The binder covers a mixed surface on a nitroreductase from Pseudonocardiaceae: a hydrophobic stretch of strands and loops, a loop bearing tryptophan and arginine, and helices carrying both greasy and charged side chains.

The target: MRTARFVVWADQKLHKAFGGRVSLVALAGLPSLRLTTTGRKSGLLRSTNLLYYPRGGEFVLTASNWGRQHDPAWALNLRANPKCAVALAGKPVDVVARELHGEEYERMWGELLAFWPGYAMEQREAARPLPVFVLTRVAR

The starting binder, a 79-residue helical minibinder: MSELEKELIELMEKVIQAAREDDDEKLKEAQEVLIKKFKESGVVSDESIELMEEMVENGEYEFLATIIHLSLGYIKMNN

Computed backbone of the complex, before any changes:
């Protein structure tokens, strides 16, 4: 079956153009999903495409919002209603979101920086801790 | 830093600025300019170009902006 997918291959030409400063593995190899949340004010379903950190069958999301100081709408929606759905390449899967805090947050942040160091720059630009959510499949 | 690198960084920054302004028309235009520069320079694979063009055609401007933002952050951290 042929479907539209991220290209997993690193683009060696861009890597050479920047003298190895641009990680094409990060651009082409980062997994993505379509997140569907319930709008906290409207009650309507809202969908957006996000990059995520795959971790032991869980989906870890970081709310970077391009370095802006306020959180994106999807993060606010998850705080109001953690029941949501993710779709990777097919049918949506029901999940529940849990926002991390404290020591759990700090440990996960370390994992996220090892996965993609660019999160450190995004956090500095935002001048705030970036919210982290762990999405876990619903047992049924 | 090469002239090509400077040009690409500037175009990436324009994409991010447009995303931060919540201006979809400006964001689309900035992304089209950046994609054209990638095509002209040959520094990005045809598959990557096709994916970026598909995102713009489908109105996924914010998602492409997220990918560009992460890439730019990586460049700045490694300088």
């Amino acid at each position: 079956m042929r479907t539209a997918r991220f290209v997993v291959w690193a683009d060696q030409k861009l890597h050479k153009a920047f003298g190895g400063r641009v990680s094409l593995v990060a651009l082409a190899g980062l997994p993505s999903l379509r997140l569907t949340t319930t709008g906290r004010k409207s009650g309507l379903l809202r969908s957006t495409n996000l990059l995520y950190y795959p971790r032991g069958g869980e989906f870890v999301l970081t709310a970077s919002n391009w370095g802006r100081q306020h959180d994106p709408a999807w993060a606010l929606n998850l705080r109001a209603n953690p029941k949501c759905a993710v779709a990777l390449a097919g049918k949506p899967v029901d999940v529940v979101a849990r926002e991390l805090h404290g020591e759990e947050y700090e440990r996960m942040w370390g994992e996220l920086l090892a996965f993609w160091p660019g999160y450190a720059m995004e956090q500095r630009e935002a001048a705030r801790p970036l919210p982290v959510f762990v999405l876990t499949r619903v047992a049924r | 830093m090469s002239e090509l690198e400077k040009e690409l960084i500037e175009l990436m920054e324009k994409v991010i600025q447009a995303a931060r302004e919540d201006d979809d028309e400006k964001l689309k235009e900035a992304q089209e300019v950046l994609i054209k520069k990638f095509k002209e320079s040959g520094v990005v694979s045809d598959e990557s170009i096709e994916l970026m063009e598909e995102m713009v055609e489908n109105g996924e401007y914010e998602f492409l902006a997220t990918i560009i933002h992460l890439s730019l952050g990586y460049i700045k951290m490694n300088n």

Every structure and binding outcome here is a computed prediction, not a measurement. Each mutant is made from the incumbent, the best design so far, and compared with it. Substitutions are always in the binder, and the residues they touch are the target's.

Binder Ala65, in helix 4, grazes target Trp66, while Leu70 lies against target Leu51, Trp116, Tyr119 and Glu122. Does Ala65Met + Leu70Phe weaken predicted binding?

Result: Yes, greatly. The mutant has no reliable placement on the target. Two larger side chains may crowd the interface, but neither can be blamed alone.

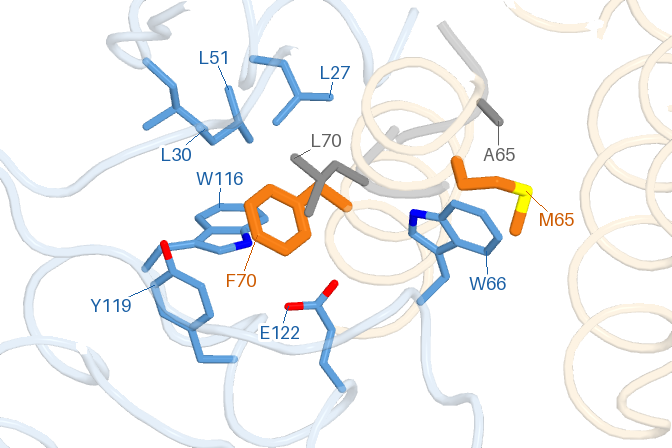
Ala65Met + Leu70Phe near target Trp66 and Trp116, with old side chains gray, new ones orange and target residues blue. In every panel, a dashed line is a polar contact in that particular model; the discussion ignores those that don't recur across predictions.

Binder Leu51, in helix 3, rests on target Phe6. True or false: Leu51Lys is expected to outperform the incumbent.

Result: True, and it becomes the incumbent. The lysine lies against target Trp9, and binder Ser71 picks up target Leu24. Lysine's long chain can cover an aromatic ring while its charge stays in water, which may suit this spot.

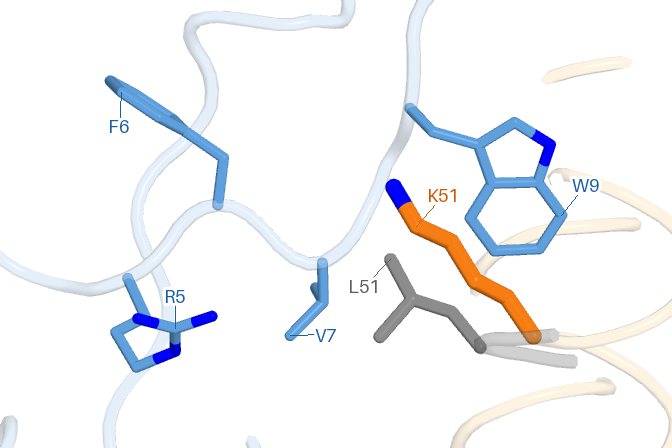
Leu51Lys with target Phe6 and Trp9.

Binder Asp24, in helix 2, has no lasting partner, and Thr66, in helix 4, hydrogen-bonds to target Trp66. Does Asp24Glu + Thr66Ser reduce modelled binding?

Result: No, it increases it, and both substitutions are kept. Glu24 still has no steady partner, and Ser66 preserves the hydrogen bond. The binder shifts, bringing its His69 against target Met121 and its Leu70 against Tyr119. Losing threonine's methyl group may let the helix settle, though the two changes are not separated.

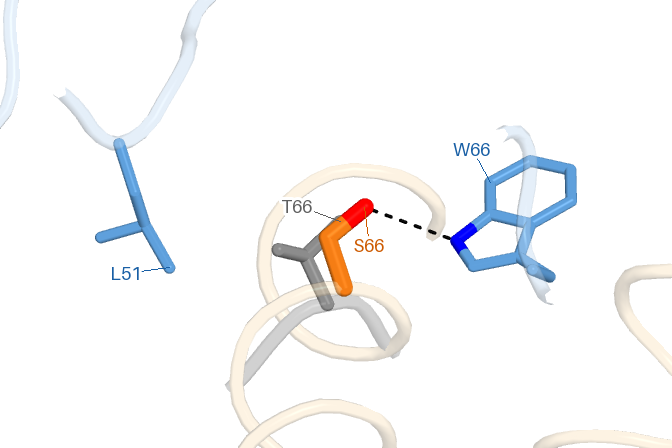
Thr66Ser with target Leu51 and Trp66.

Binder Leu70 now touches target Leu51, Trp116 and Tyr119, and Met77, further along helix 4, touches Pro117 and Ala120. Is Leu70Tyr + Met77Ser predicted to be the better binder?

Result: No, a far poorer one. Tyr70 reaches target Ala26, Leu30 and the Phe115 backbone, while Ser77 keeps only Pro117. The binder moves, and its Ser66 loses the hydrogen bond to target Trp66. The ring's new contacts may come at the cost of displacing the helix.

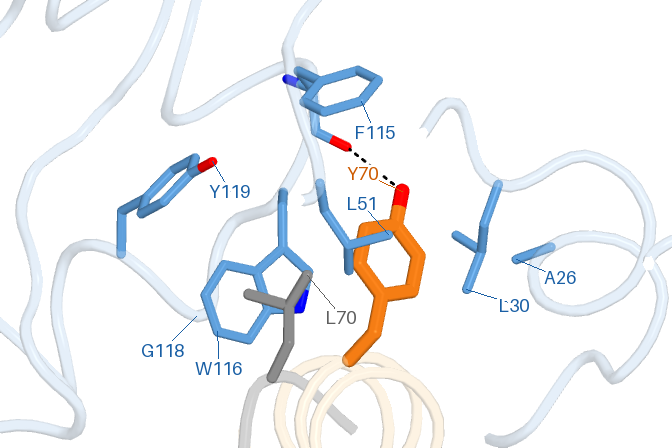
Leu70Tyr with target Ala26, Leu30, Phe115 and Trp116.

Binder Phe63, in helix 4, covers target Ser32, Asn49, Leu50 and Leu51, and Ser66 hydrogen-bonds to target Trp66. Does Phe63Tyr + Ser66Ala make a weaker binder in the model?

Result: Yes, much weaker. Tyr63 bonds to the backbone of target Leu30 but leaves Asn49 and Leu50, and Ala66 packs without a hydrogen bond. Either loss could matter.

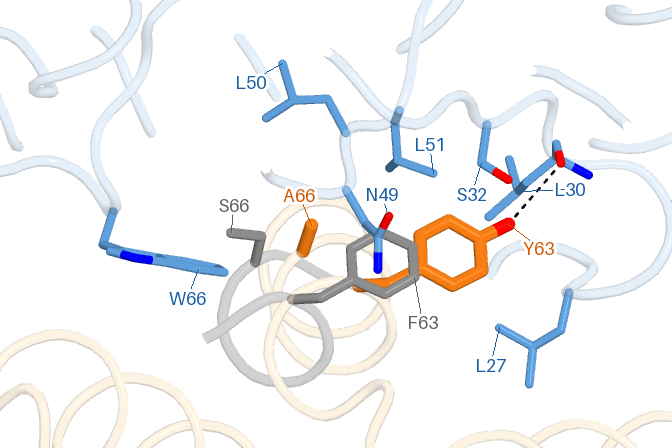
Phe63Tyr + Ser66Ala with target Leu30, Ser32, Leu51 and Trp66.

Binder Phe63 sits on that same patch, and Met77 on target Pro117 and Ala120. True or false: Phe63Met + Met77Asn would beat the incumbent in predicted binding.

Result: False, it would underperform. Met63 keeps the ring's partners, but Asn77 only brushes target Pro117, Ala120 and Arg124. A flexible chain at 63 and a short polar one at 77 may each cover less surface.

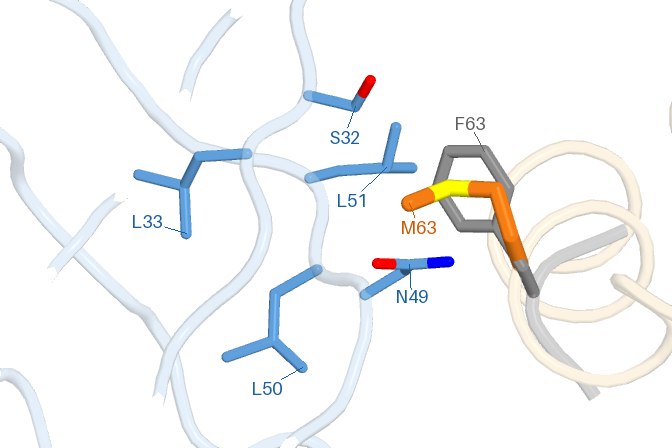
Phe63Met with target Ser32, Asn49, Leu50 and Leu51.

Binder Ile67, in helix 4, nestles against target Leu27 and Leu51. Does Ile67Glu reduce computed binding?

Result: Yes, sharply. The glutamate keeps only target Leu51, and the binder shifts. A charge among leucines probably gives up water without gaining a partner.

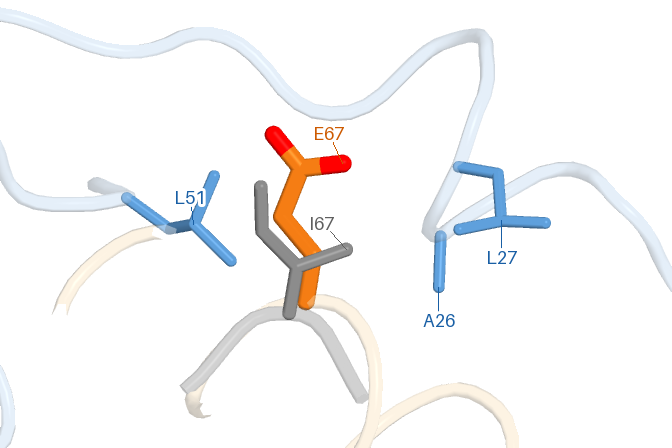
Ile67Glu with target Leu27 and Leu51.

Binder Arg20, in helix 1, packs and hydrogen-bonds along target Trp66 and Arg68, and forms a salt bridge with Glu125. Should we expect Arg20Glu to be the better binder?

Result: No, a far poorer one, with no dependable binding position. Reversing the charge presumably turns attraction to target Glu125 into repulsion.

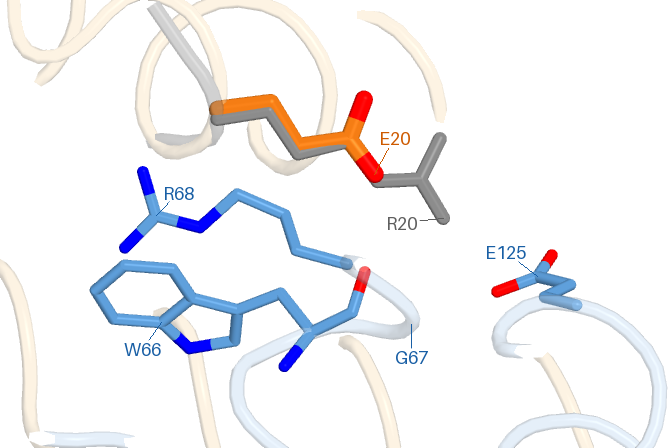
Arg20Glu, laid onto the earlier design's pose, with target Trp66, Arg68 and Glu125.

Binder Leu70 packs against target Leu51, Trp116 and Tyr119, and its backbone bonds to Trp116. Does Leu70Pro weaken predicted binding?

Result: Yes. Proline touches target Trp116, Gly118 and Glu122, but loses Leu51, Tyr119 and the backbone bond. It has less reach than leucine and may also strain the helix.

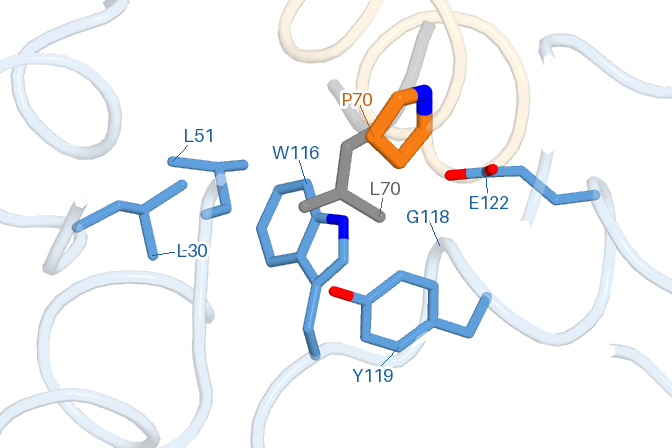
Leu70Pro with target Trp116, Gly118 and Glu122.

Binder Tyr74, in helix 4, hydrogen-bonds to target Asp11 and touches Leu14, Trp116 and Pro117; Met77 touches Pro117 and Ala120. True or false: Tyr74Glu + Met77Glu is predicted to outperform the incumbent.

Result: True, and the pair is carried forward. Both glutamates lie against target Pro117, and Glu77 forms a salt bridge with Arg124. That pairing may help, as may shedding the bulky ring, even though the tyrosine had more partners.

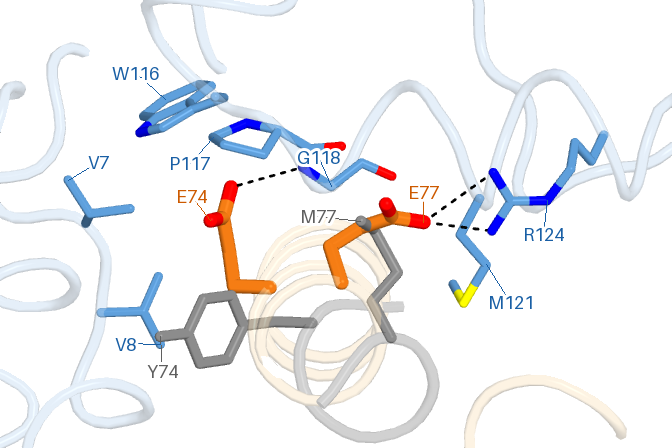
Tyr74Glu + Met77Glu with target Trp116, Pro117 and Arg124.

Binder Leu70 now contacts target Trp116, Gly118, Tyr119 and Glu122, while Glu74 touches Pro117. Does Leu70Phe + Glu74Tyr reduce modelled binding?

Result: Yes, it reduces it. Phe70 turns toward target Leu30 and Leu51, Tyr74 moves to Val22, and the binder shifts. A ring at 70 again accompanies a setback, though always alongside another change.

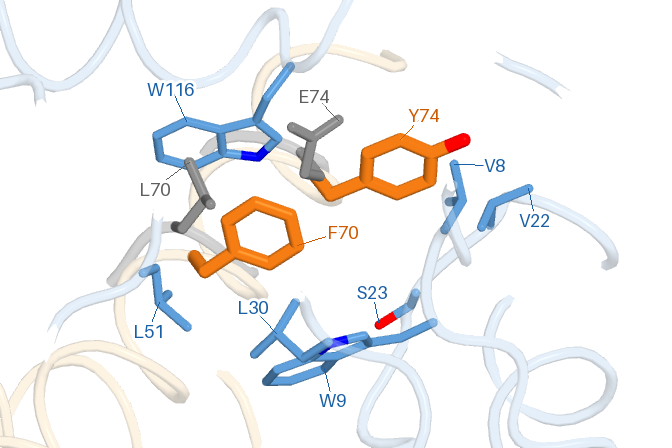
Leu70Phe + Glu74Tyr with target Val22, Leu30, Leu51 and Trp116.

Binder Phe63 still spans target Ser32 and Asn49 through Leu51, while the terminal Asn79 has no steady partner. Is Phe63Leu + Asn79Thr the better binder by prediction?

Result: No, a poorer one. Leu63 touches only target Leu30, and Thr79 stays free. The binder moves, and its Asp22 loses a salt bridge to target Arg68. Leucine may be too small to hold the strand surface.

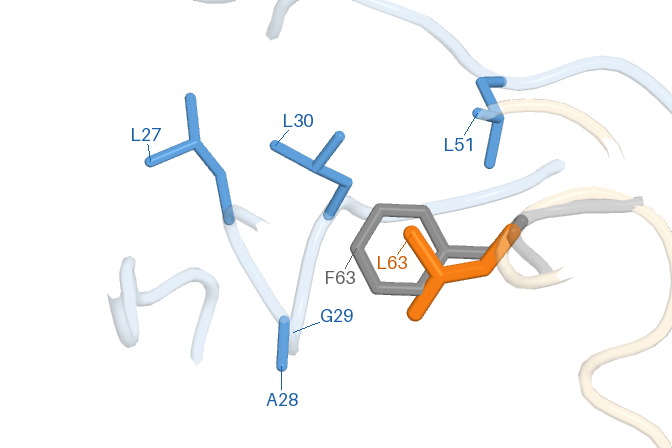
Phe63Leu, with the old binder laid onto the new pose, near target Leu27, Leu30 and Leu51.

With binder Phe63 on the target's strands and Glu74 on its Pro117, does Phe63Met + Glu74Tyr give weaker predicted binding?

Result: Yes, weaker. Met63 retains the same partners and Tyr74 adds target Ser23 and Trp116, although binder Glu60 loses its bond to target Asn49. The contacts offer no clear explanation.

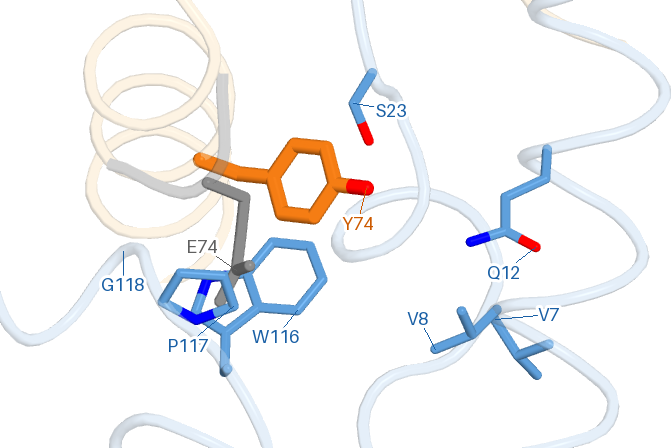
Glu74Tyr with target Ser23, Trp116 and Pro117.

Binder Ala65 rests on target Trp66, and Glu77 touches Pro117 and pairs with Arg124. True or false: Ala65Gly + Glu77Leu is expected to bind better than the incumbent.

Result: True, so this becomes the incumbent. Gly65 scarcely meets target Trp66, while Leu77 trades the salt bridge for packing on Pro117, Ala120 and Met121. The binder shifts: its Ile16 reaches target Trp66, its Ser45 bonds to Asp11, and its Ser66 gives up its hydrogen bond. Leucine plausibly suits this greasy patch, but glycine may contribute by making room.

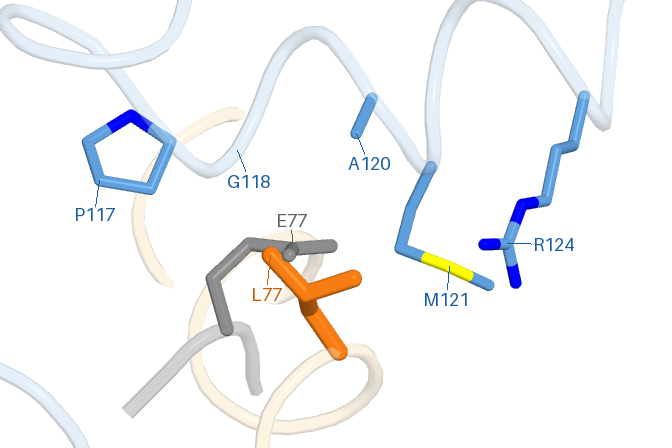
Glu77Leu with target Pro117, Ala120, Met121 and Arg124.

Binder Ser48, in helix 3, hydrogen-bonds to target Asp11. Does Ser48Asp reduce computed binding?

Result: Yes, greatly. Asp48 ends up against target Leu27, and binder Ser45 also loses hold of Asp11 as the pose changes. Repulsion between the aspartates is the likely cause.

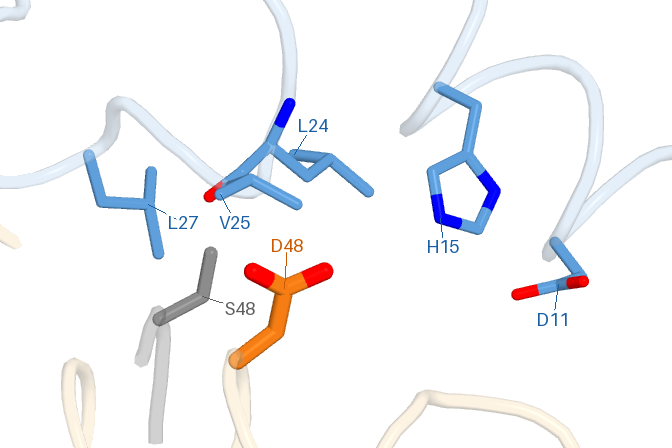
Ser48Asp with target Asp11 and Leu27.

Binder Leu70 lies against target Trp116, Gly118 and Tyr119, its backbone bonded to Glu122. Does the model make Leu70Asn the better binder?

Result: No, a far poorer one. Asparagine only skims target Gly118 and Met121, and the binder slides, breaking the salt bridge from its Asp22 to target Arg68. A polar amide is probably a poor match for these aromatic neighbours.

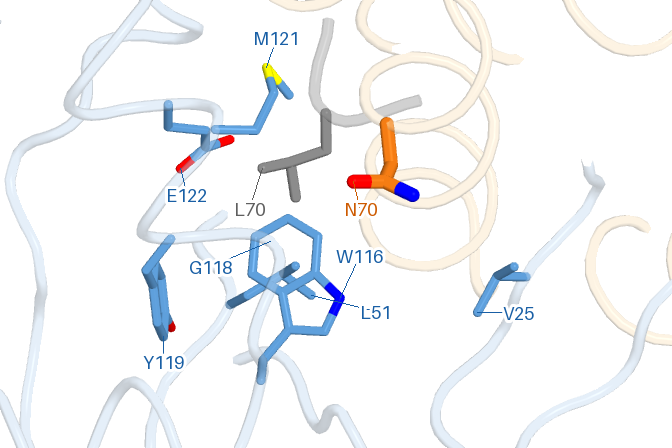
Leu70Asn with target Trp116, Gly118, Tyr119 and Met121.

Binder Ile67 sits among target Leu27, Leu30 and Leu51. Does Ile67Arg weaken predicted binding?

Result: Yes, severely. Arginine keeps those neighbours and bonds to the backbone of Leu27 and Leu30, but binder Glu62 and Ser66 come off target Trp66. With glutamate also faring badly, this site appears to dislike either charge.

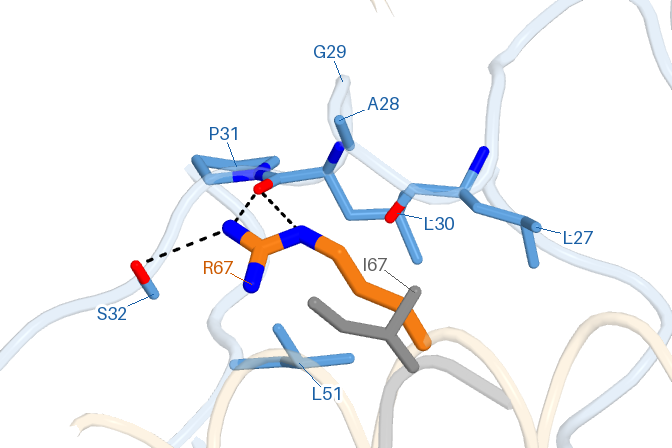
Ile67Arg with target Leu27, Ala28, Leu30 and Leu51.

Binder Met12, in helix 1, has no lasting target contact, and Asp22, in the following loop, pairs with target Arg68. True or false: Met12Leu + Asp22Trp would outperform the incumbent in modelled binding.

Result: False, it would fall far short, and no convincing complex emerges. Replacing the salt bridge with a bulky ring is the likelier cause, though an effect of Leu12 on the fold cannot be excluded.

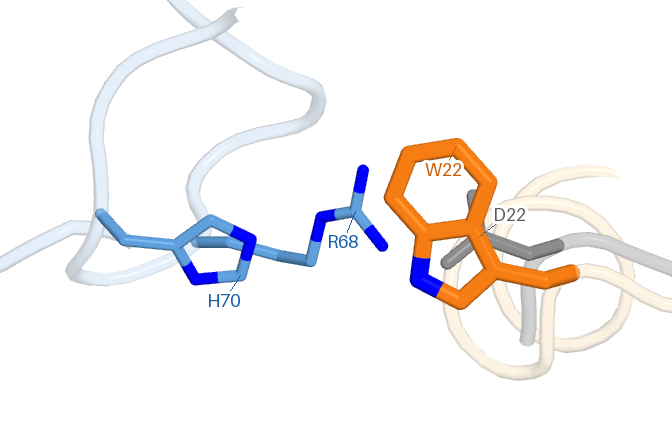
Asp22Trp, laid onto the earlier design's pose, with target Arg68 and His70.

The best design overall carries Asp24Glu + Leu51Lys + Ala65Gly + Thr66Ser + Tyr74Glu + Met77Leu. It is predicted to bind far better than the starting design, with a confidently modelled interface.

Its sequence: MSELEKELIELMEKVIQAAREDDEEKLKEAQEVLIKKFKESGVVSDESIEKMEEMVENGEYEFLGSIIHLSLGEIKLNN

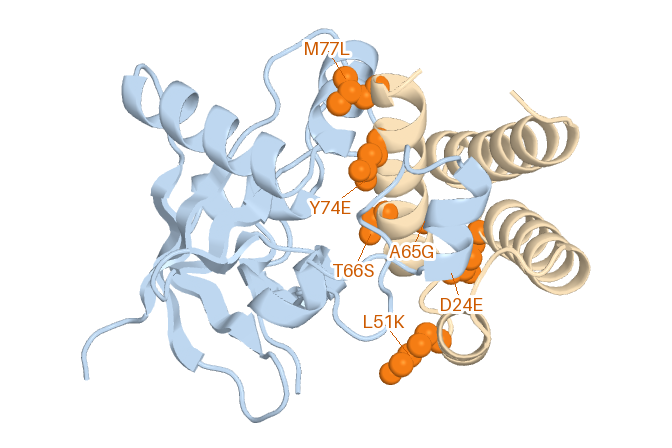
The final complex, with the target pale blue, the binder pale orange and side chains that differ from the start as orange spheres.

What does this target want from a binder? The predictions favor a hydrophobic face on helix 4: phenylalanine at 63 over the target's strands, isoleucine at 67 among its leucines, and leucine at 70 against Trp116 and Tyr119. Along the same helix, and on the evidence of paired substitutions, they favor small residues at 65 and 66 beside target Trp66, glutamate at 74, which finally hydrogen-bonds to target Ser23, and leucine at 77 over Pro117, Ala120 and Met121.

Around that face, they favor matched polar partners: binder Arg20 with target Glu125, Asp22 with Arg68, and Ser48 with Asp11. Lysine is preferred to leucine at binder position 51, where it ends up against target Leu27.

The predictions argue against charge at 67, an acid at 20 or 48, and proline or asparagine at 70. Less certainly, since other changes came with them, they disfavor rings at 22, 70 and 74 and replacing Phe63. Extra contacts alone are no guide, as several mutants gain them and are still predicted to bind worse.